The target is a bacterial nucleotidyltransferase domain-containing protein, or possibly one domain of it. Its site combines a helical face with neighbouring strands and a loop, and the binder is a nanobody.

Target sequence: MYNLVGNGYAKSRGPSGMYQHARNVLAQISESLREEFPAEIVTIRAFGSRVRGDHSGGSDFDVLVVVRKRMIPLEERIIDRFVEYEMSSGISFEPVIKSSESFEQEKRHGTLFYENVMNEGIPV

Starting nanobody: EVQLVESGGGLVQAGGSLRLFCAASGFEVKTYPIAWLRQAPGKRREWVALILSRGRTTYADSVKDRFTISRDNAKNTVSLQMNSLKPEDTAIYFCARANGVSNRLWGQGTQVTVSS

This is the structural model for those sequences.
Amino acid sequence: MYNLVGNGYAKSRGPSGMYQHARNVLAQISESLREEFPAEIVTIRAFGSRVRGDHSGGSDFDVLVVVRKRMIPLEERIIDRFVEYEMSSGISFEPVIKSSESFEQEKRHGTLFYENVMNEGIPV
Amino acid sequence: EVQLVESGGGLVQAGGSLRLFCAASGFEVKTYPIAWLRQAPGKRREWVALILSRGRTTYADSVKDRFTISRDNAKNTVSLQMNSLKPEDTAIYFCARANGVSNRLWGQGTQVTVSS
């Protein structure tokens, strides 16, 4: 259901400003991915404006998925999973997939991406 | 250049059929989930049908058993067969690469008008 809550209103009052319904859906996605790919999934974090509490923005939920190693079949399965949940829930997600090595490089260089994800993001 | 182009829209009487096509260039349709969405006048854009990279398909309840999404990897196209059309199916239909890393990739849309 679009807007997680009834007609036109959104509840964006949990920790870090996410809607509770969106958080529940993300938890389901996370559990599903970890069950299917326990050796590959390293971390999953929500971040971006929707996490900051900008609930009226109507934007995608940005979701970082760090995998041990990037492989095309794995990435296809991860993207498929987010899209399946988007269709059933009405919540729009924007997954960003990075390898452990790539994310570690972001950390070492203190990139804006790394700072945003770690300062604003929440683990899922 | 990465692009999606929809075609096949038109005017059709209720009960009729229409087939929409989505031609992709710059990427292979088999490597991404591809969706059809639609937007009726004054309404929000809604999911219609989805084909996953693995080939599994899913449909909105309102179109289930009437619409069929399919993929032709050799032609790099996705199509939507629409049967038993109703006036409420009137909308602009968009083909989308359903979950890109950035803004999802859209076509310009193709108009479907179902007259009573």

Residues are numbered sequentially along each chain, without an antibody numbering scheme. On the target's helical face, Ile79, Val83 and Met87 lie among the charged Glu76, Arg77, Asp80, Glu84 and Glu86. The strands contribute Asp62 and Ser92 through Pro95, and the loop contributes Asp60.

All structures and binding outcomes here come from a model, and none has been measured. Every mutation is in the binder, and each variant is compared with the working design, the best so far, which is initially the starting nanobody.

What is the verdict on Thr31→Tyr + Leu52→His: tighter, looser or the same binding?

Prediction: Looser. Thr31 in CDR1 only grazes the target's Glu76, while Leu52 in CDR2 rests against its Asp80 and Glu84. The variant has no reliable pose. A polar ring may be a poor substitute for leucine, but the larger tyrosine could also be responsible.

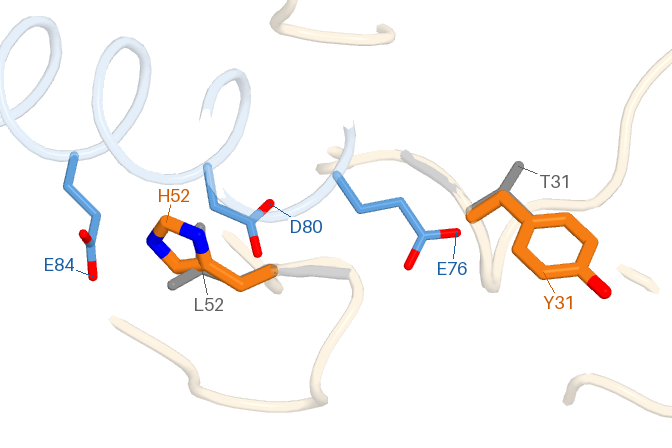
Leu52→His + Thr31→Tyr laid onto the earlier pose near target Glu76, Asp80 and Glu84, with old side chains gray, new ones orange and target residues blue. Only one of the repeated predictions is pictured each time, with dashes for its possible hydrogen bonds; a bond that most other predictions lack is treated as absent in the text.

Should Ala98→Ile be avoided?

Prediction: In this design, yes; binding drops. Ala98 in CDR3 touches the target's Val83. Isoleucine would seem a reasonable partner for that hydrophobic residue, yet the model cannot place the variant with confidence, and the contacts do not explain why.

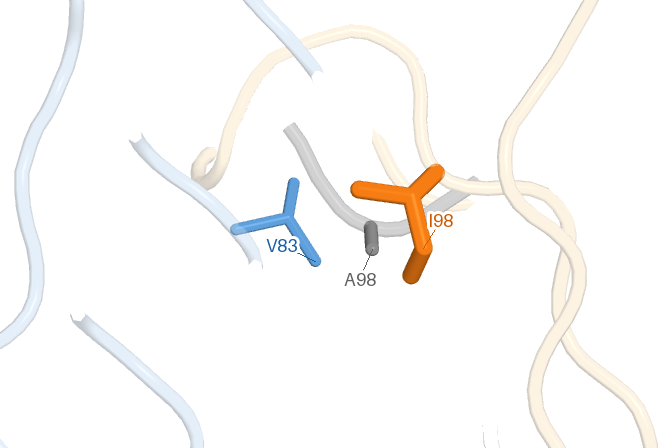
Ala98→Ile beside the target's Val83.

True or false: Arg54→Lys + Ala98→Ser would cost the binder some of its binding?

Prediction: True, binding is lost. Arg54 in CDR2 leans on the target's Arg77, close to the positive charges of both Arg77 and Arg81. Lysine keeps that charge, while serine brings a hydroxyl to the position facing the target's nonpolar Val83. No dependable pose emerges, and the effects cannot be separated.

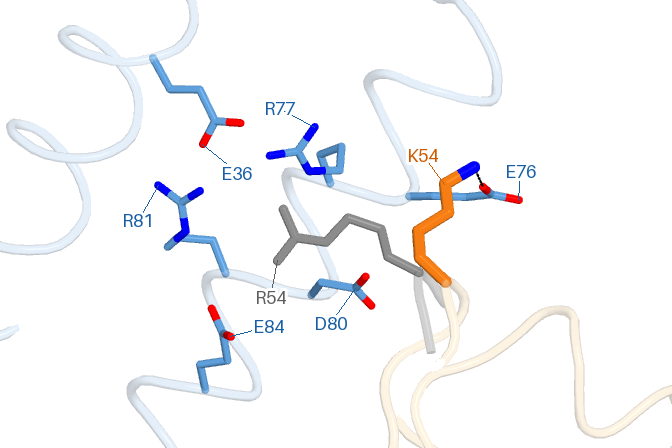
Arg54→Lys with target residues including Arg77, Asp80 and Arg81.

In which direction does Pro33→Tyr push binding?

Prediction: Downward. Pro33 in CDR1 sits against the target's Ile79 and Val83. With tyrosine there, the binding mode becomes uncertain. The compact proline probably fits a space that a large aromatic ring would overfill.

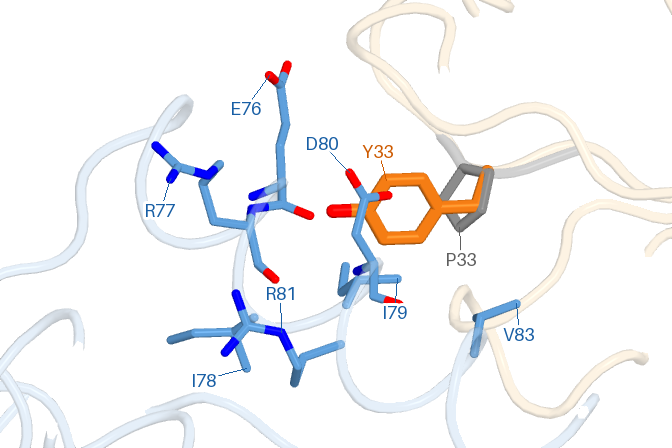
Pro33→Tyr laid onto the earlier pose, near target residues including Ile79, Asp80 and Val83.

What happens to binding when the binder carries Ser53→Arg + Thr58→Ile?

Prediction: Binding probably deteriorates. In CDR2, Ser53 hydrogen-bonds to the target's Asp80 through backbone and side chain, and Thr58 touches its Met87. The variant finds no convincing placement. Although arginine complements aspartate in charge, it may be too long to reproduce serine's close fit; the isoleucine's share is unknown.

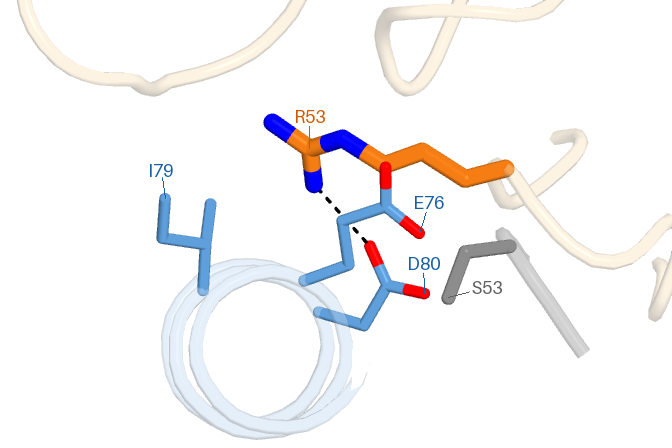
Ser53→Arg with the target's Glu76, Ile79 and Asp80.

Does Ser53→Asn + Thr58→Arg represent an improvement in binding?

Prediction: No, a regression. The same contacts with the target's Asp80 and Met87 are at stake, and again the pose is unresolved. Asparagine can form hydrogen bonds, but with a different reach from serine, and arginine is much bulkier than threonine. Either could matter, and the working design is still the starting nanobody.

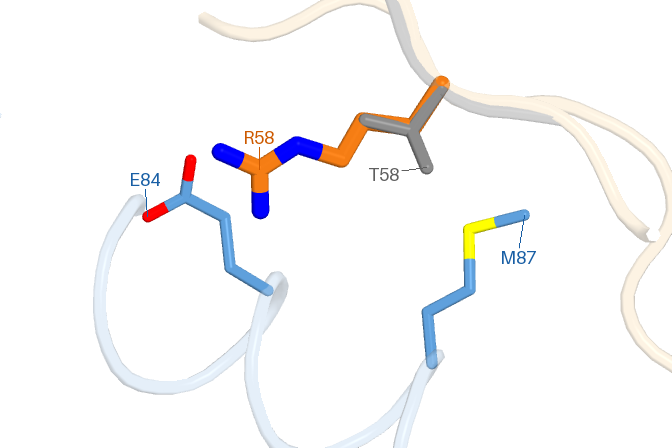
Thr58→Arg laid onto the earlier pose, beside the target's Glu84 and Met87.

Is binding tighter, looser or the same with Arg54→Ser + Val101→Ala?

Prediction: Much tighter. Ser54 removes the positive charge near the target's Arg77 and Arg81, and its backbone hydrogen-bonds to the target's Asp80. In CDR3, Ala101 keeps valine's backbone bond to the target's Glu94 and adds one to Asp60, while the binder's Asn103 gains a hydrogen bond to Glu94.

Relief of repulsion and a closer approach by CDR3 are both plausible causes, though neither mutation is tested alone. Both enter the working design.

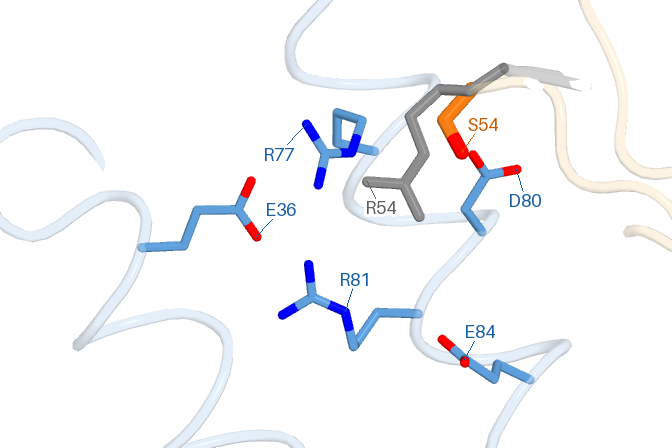
Arg54→Ser with target residues including Arg77, Asp80 and Arg81.

Is Leu52→Asp + Tyr59→Phe a combination to avoid?

Prediction: Yes, binding drops sharply. The binder's Tyr59 makes only glancing contact with the target's Met87, but Leu52 lies directly against its Asp80 and Glu84. The model settles on no trustworthy pose. Placing a carboxylate beside these acids is the likelier problem, although the loss of tyrosine's hydroxyl may contribute.

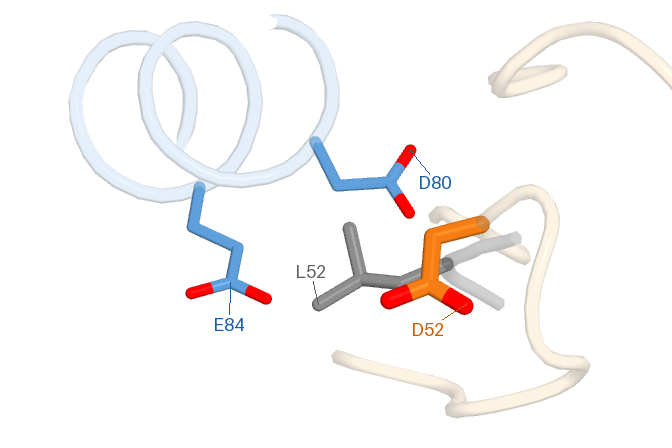
Leu52→Asp beside the target's Asp80 and Glu84.

True or false: Leu52→Gly + Ser102→Arg would weaken binding?

Prediction: True, and by a wide margin. Gly52 gives up leucine's packing and merely brushes the target's Asp80. In CDR3, Arg102 trades serine's side-chain hydrogen bond to the target's Glu94 for salt bridges with Asp60 and Asp62.

Other contacts shift: the binder's Leu50 leaves the target's Met87 for Glu84, and the hydrogen bonds from Ala101 to the target's Asp60 and from Asn103 to its Glu94 disappear. The gap left by leucine may unsettle the interface.

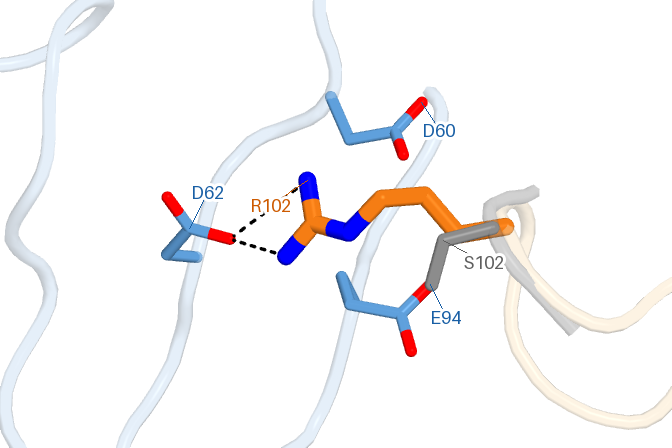
Ser102→Arg with the target's Asp60, Asp62 and Glu94.

Which way does Ser53→Pro + Gly100→Ala move binding?

Prediction: Steeply downward. Proline has neither the hydroxyl nor the backbone NH that serine can offer the target's Asp80. Gly100 in CDR3 only skims the target's Phe93 and Glu94, but alanine could restrict the loop's shape. No reliable pose remains to distinguish these explanations.

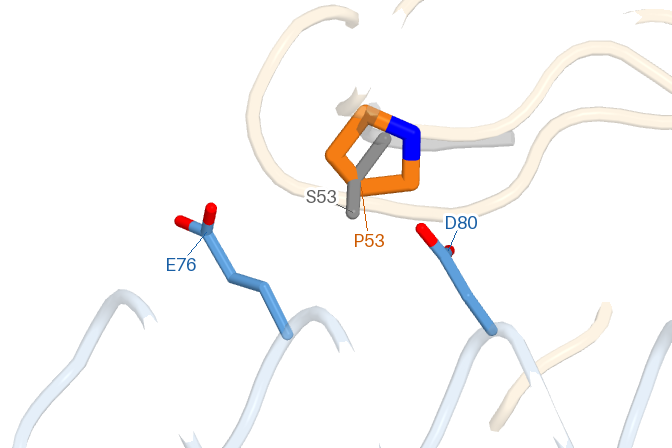
Ser53→Pro laid onto the earlier pose, near the target's Glu76 and Asp80.

What happens to binding when the binder carries Ser102→Arg alone?

Prediction: Binding probably improves. Arg102 keeps the backbone hydrogen bond to the target's Glu94, adds one to Asp60, lies along Glu94 and forms salt bridges with Asp60 and Asp62. A long, positive side chain appears well suited to this acidic cluster. The result also points to Gly52 as the liability in the earlier pair. Arg102 joins the working design.

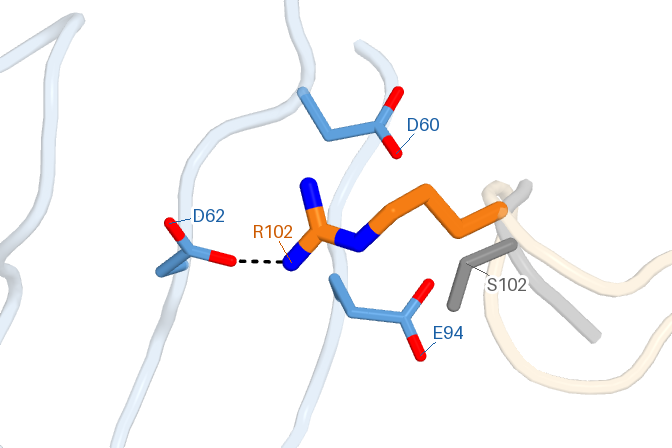
Ser102→Arg among the target's Asp60, Asp62 and Glu94.

Does the Arg56→His variant improve binding?

Prediction: No; binding is about the same. Arg56 in CDR2 forms a salt bridge with the target's Glu84 but also sits near its positive Arg81. Histidine hardly reaches Glu84, so the lost attraction and the relieved repulsion may roughly cancel. The working design keeps Arg56.

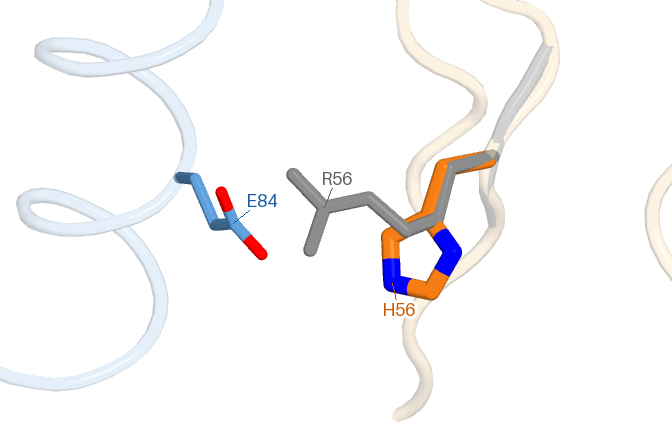
Arg56→His beside the target's Glu84.

What is the verdict on Leu52→Arg: tighter, looser or unchanged?

Prediction: Far looser. A positive charge might seem ideal beside the target's Asp80 and Glu84, yet the variant cannot be docked with confidence. Together with the histidine, aspartate and glycine variants, this suggests that leucine's size and nonpolar shape matter more here than matching the nearby charges.

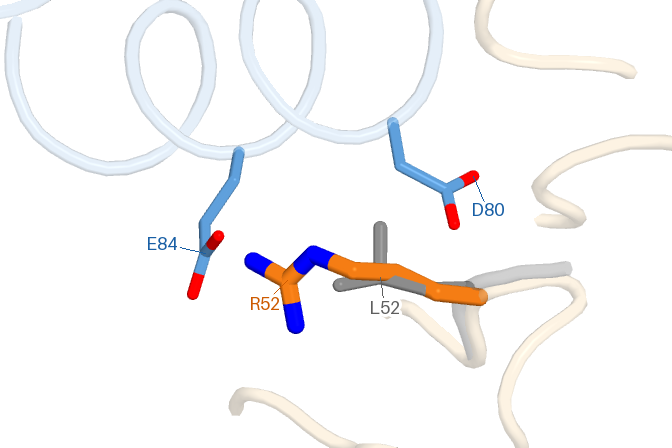
Leu52→Arg laid onto the earlier pose, beside the target's Asp80 and Glu84.

Should Ser53→Asn + Gly100→Tyr be avoided?

Prediction: Yes, binding falls a long way. Asn53 preserves the hydrogen bonds to the target's Asp80 and adds one to the backbone of its Glu76. Tyr100 presses against the target's Ile79 and Pro95, where glycine made only light contact with the strand. These added contacts do not explain the loss, though crowding or loop strain is possible.

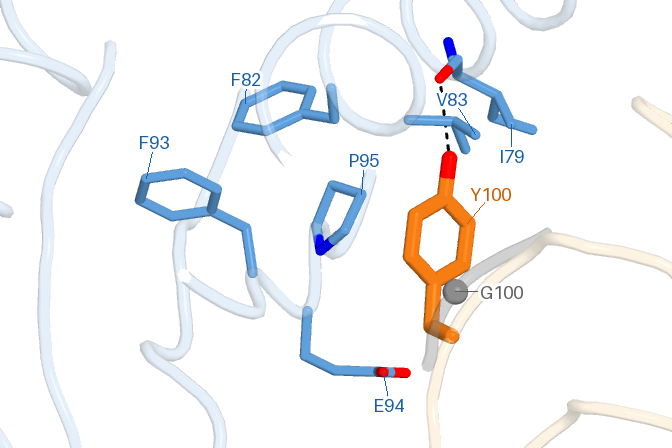
Gly100→Tyr with target residues including Ile79, Phe93, Glu94 and Pro95.

True or false: Ser53→Tyr + Ala98→Trp would cost the binder some binding?

Prediction: True, a great deal is lost. Tyr53 spreads over the target's Glu76, Ile79 and Asp80, keeping the backbone bond to Asp80 but losing the side-chain bond. Trp98 extends beyond the target's Val83 to Ile79 and Pro95 and hydrogen-bonds to Glu86. Meanwhile, the binder's framework Trp47 loses contact with Val83, so the large rings may be displacing a better fit.

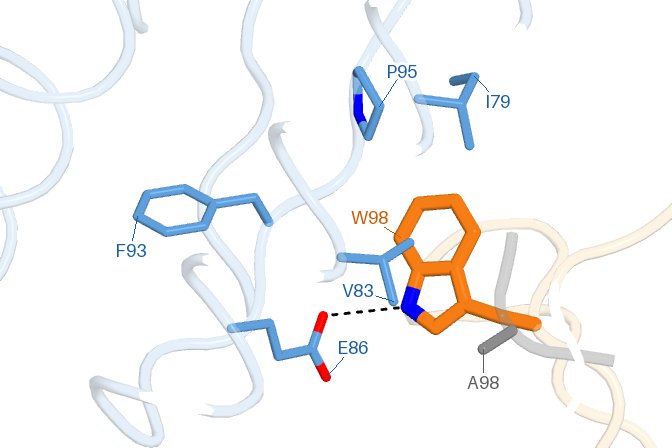
Ala98→Trp with the target's Ile79, Val83, Glu86, Phe93 and Pro95.

In which direction does Thr58→Lys + Ala98→Ile push binding?

Prediction: Upward. Lys58 retains threonine's contact with the target's Met87 and reaches Glu84 for packing and a salt bridge. Ile98 meets the target's Val83, as alanine did, and the binder's Ala101 gains contact with the target's Ser92.

Lysine's hydrocarbon stem and charged tip plausibly suit neighbouring methionine and glutamate. Since Ile98 alone lowered predicted binding in the starting design, it may depend on the changed surroundings or simply be outweighed by Lys58. Both are carried forward.

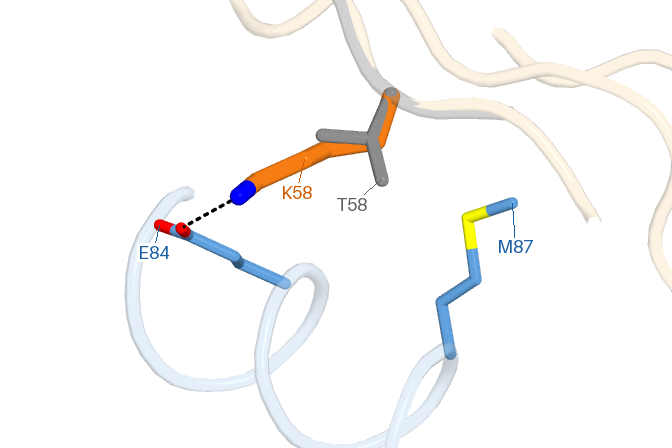
Thr58→Lys beside the target's Glu84 and Met87.

What becomes of binding with Ala101→Trp?

Prediction: Binding probably deteriorates. Ala101 nestles against the target's Asp60 and Ser92, with backbone hydrogen bonds to Phe93 and Glu94. Tryptophan keeps the Glu94 bond and hydrogen-bonds to Asp60, but loses the Ser92 contact and the backbone pairing with Phe93. The binder's Arg102 also loses its salt bridge to Asp60. The ring seems too large for CDR3 to lie snugly along the strand.

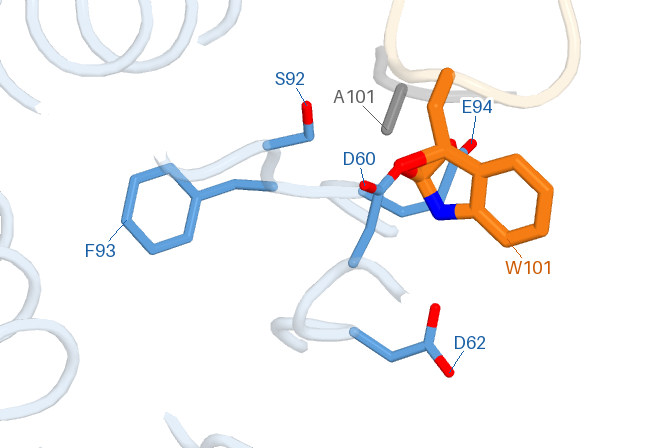
Ala101→Trp with the target's Asp60, Asp62, Ser92, Phe93 and Glu94.

Is Leu50→Tyr an improvement in binding?

Prediction: No, a large regression. Leu50 in CDR2 covers the target's Val83 and Met87, and the tyrosine variant has no credible pose. A rigid ring tipped with a hydroxyl probably fits this hydrophobic patch less well than leucine.

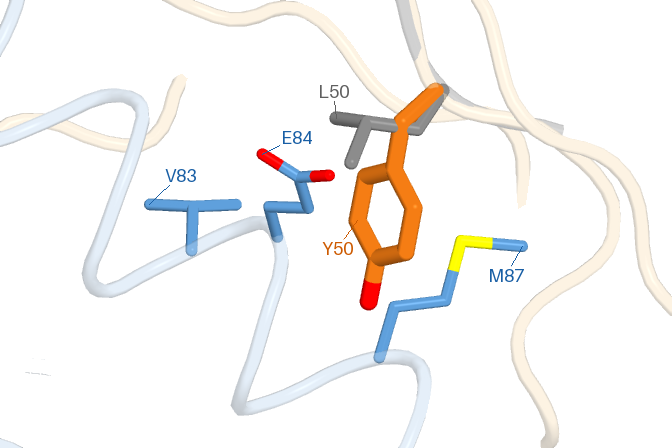
Leu50→Tyr laid onto the earlier pose, near the target's Val83, Glu84 and Met87.

The best design overall carries Arg54→Ser + Thr58→Lys + Ala98→Ile + Val101→Ala + Ser102→Arg. It has a confidently modelled interface and is predicted to bind far better than the starting nanobody.

Final nanobody: EVQLVESGGGLVQAGGSLRLFCAASGFEVKTYPIAWLRQAPGKRREWVALILSSGRTKYADSVKDRFTISRDNAKNTVSLQMNSLKPEDTAIYFCARINGARNRLWGQGTQVTVSS

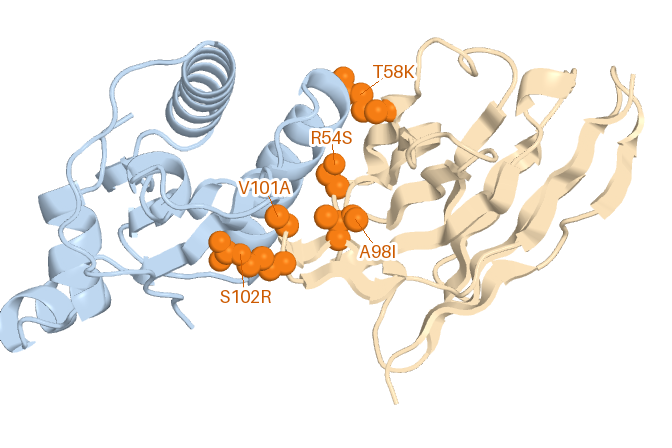
The whole final complex, with the target pale blue, the binder pale orange and side chains that differ from the start shown as orange spheres.

What, then, does this target want from a binder? The predictions favor close hydrophobic cover for its Ile79, Val83 and Met87, supplied by the binder's Pro33, Trp47, Leu50 and Ile98. They favor leucine at binder position 52, against the target's Asp80 and Glu84, and small serines at 53 and 54 that hydrogen-bond to Asp80. A small residue at binder position 101 appears to let the CDR3 backbone pair with the target's strand at Phe93 and Glu94.

Positive charge is favored where it can reach the acids around this core, most clearly with the binder's Arg102 at the target's Asp60 and Asp62. The binder's Lys58 and Arg56 pair with the target's Glu84, although Arg56 appears replaceable, and its Arg104 pairs with Glu86.

The predictions argue against replacing the binder's Leu52 and against large aromatic rings at 33, 50 and 101. On evidence from paired mutations, they also discourage changing Ser53, adding rings at 98 or 100, and keeping a positive charge at 54 near the target's Arg77 and Arg81. Added contacts seem to help only when the existing fit survives.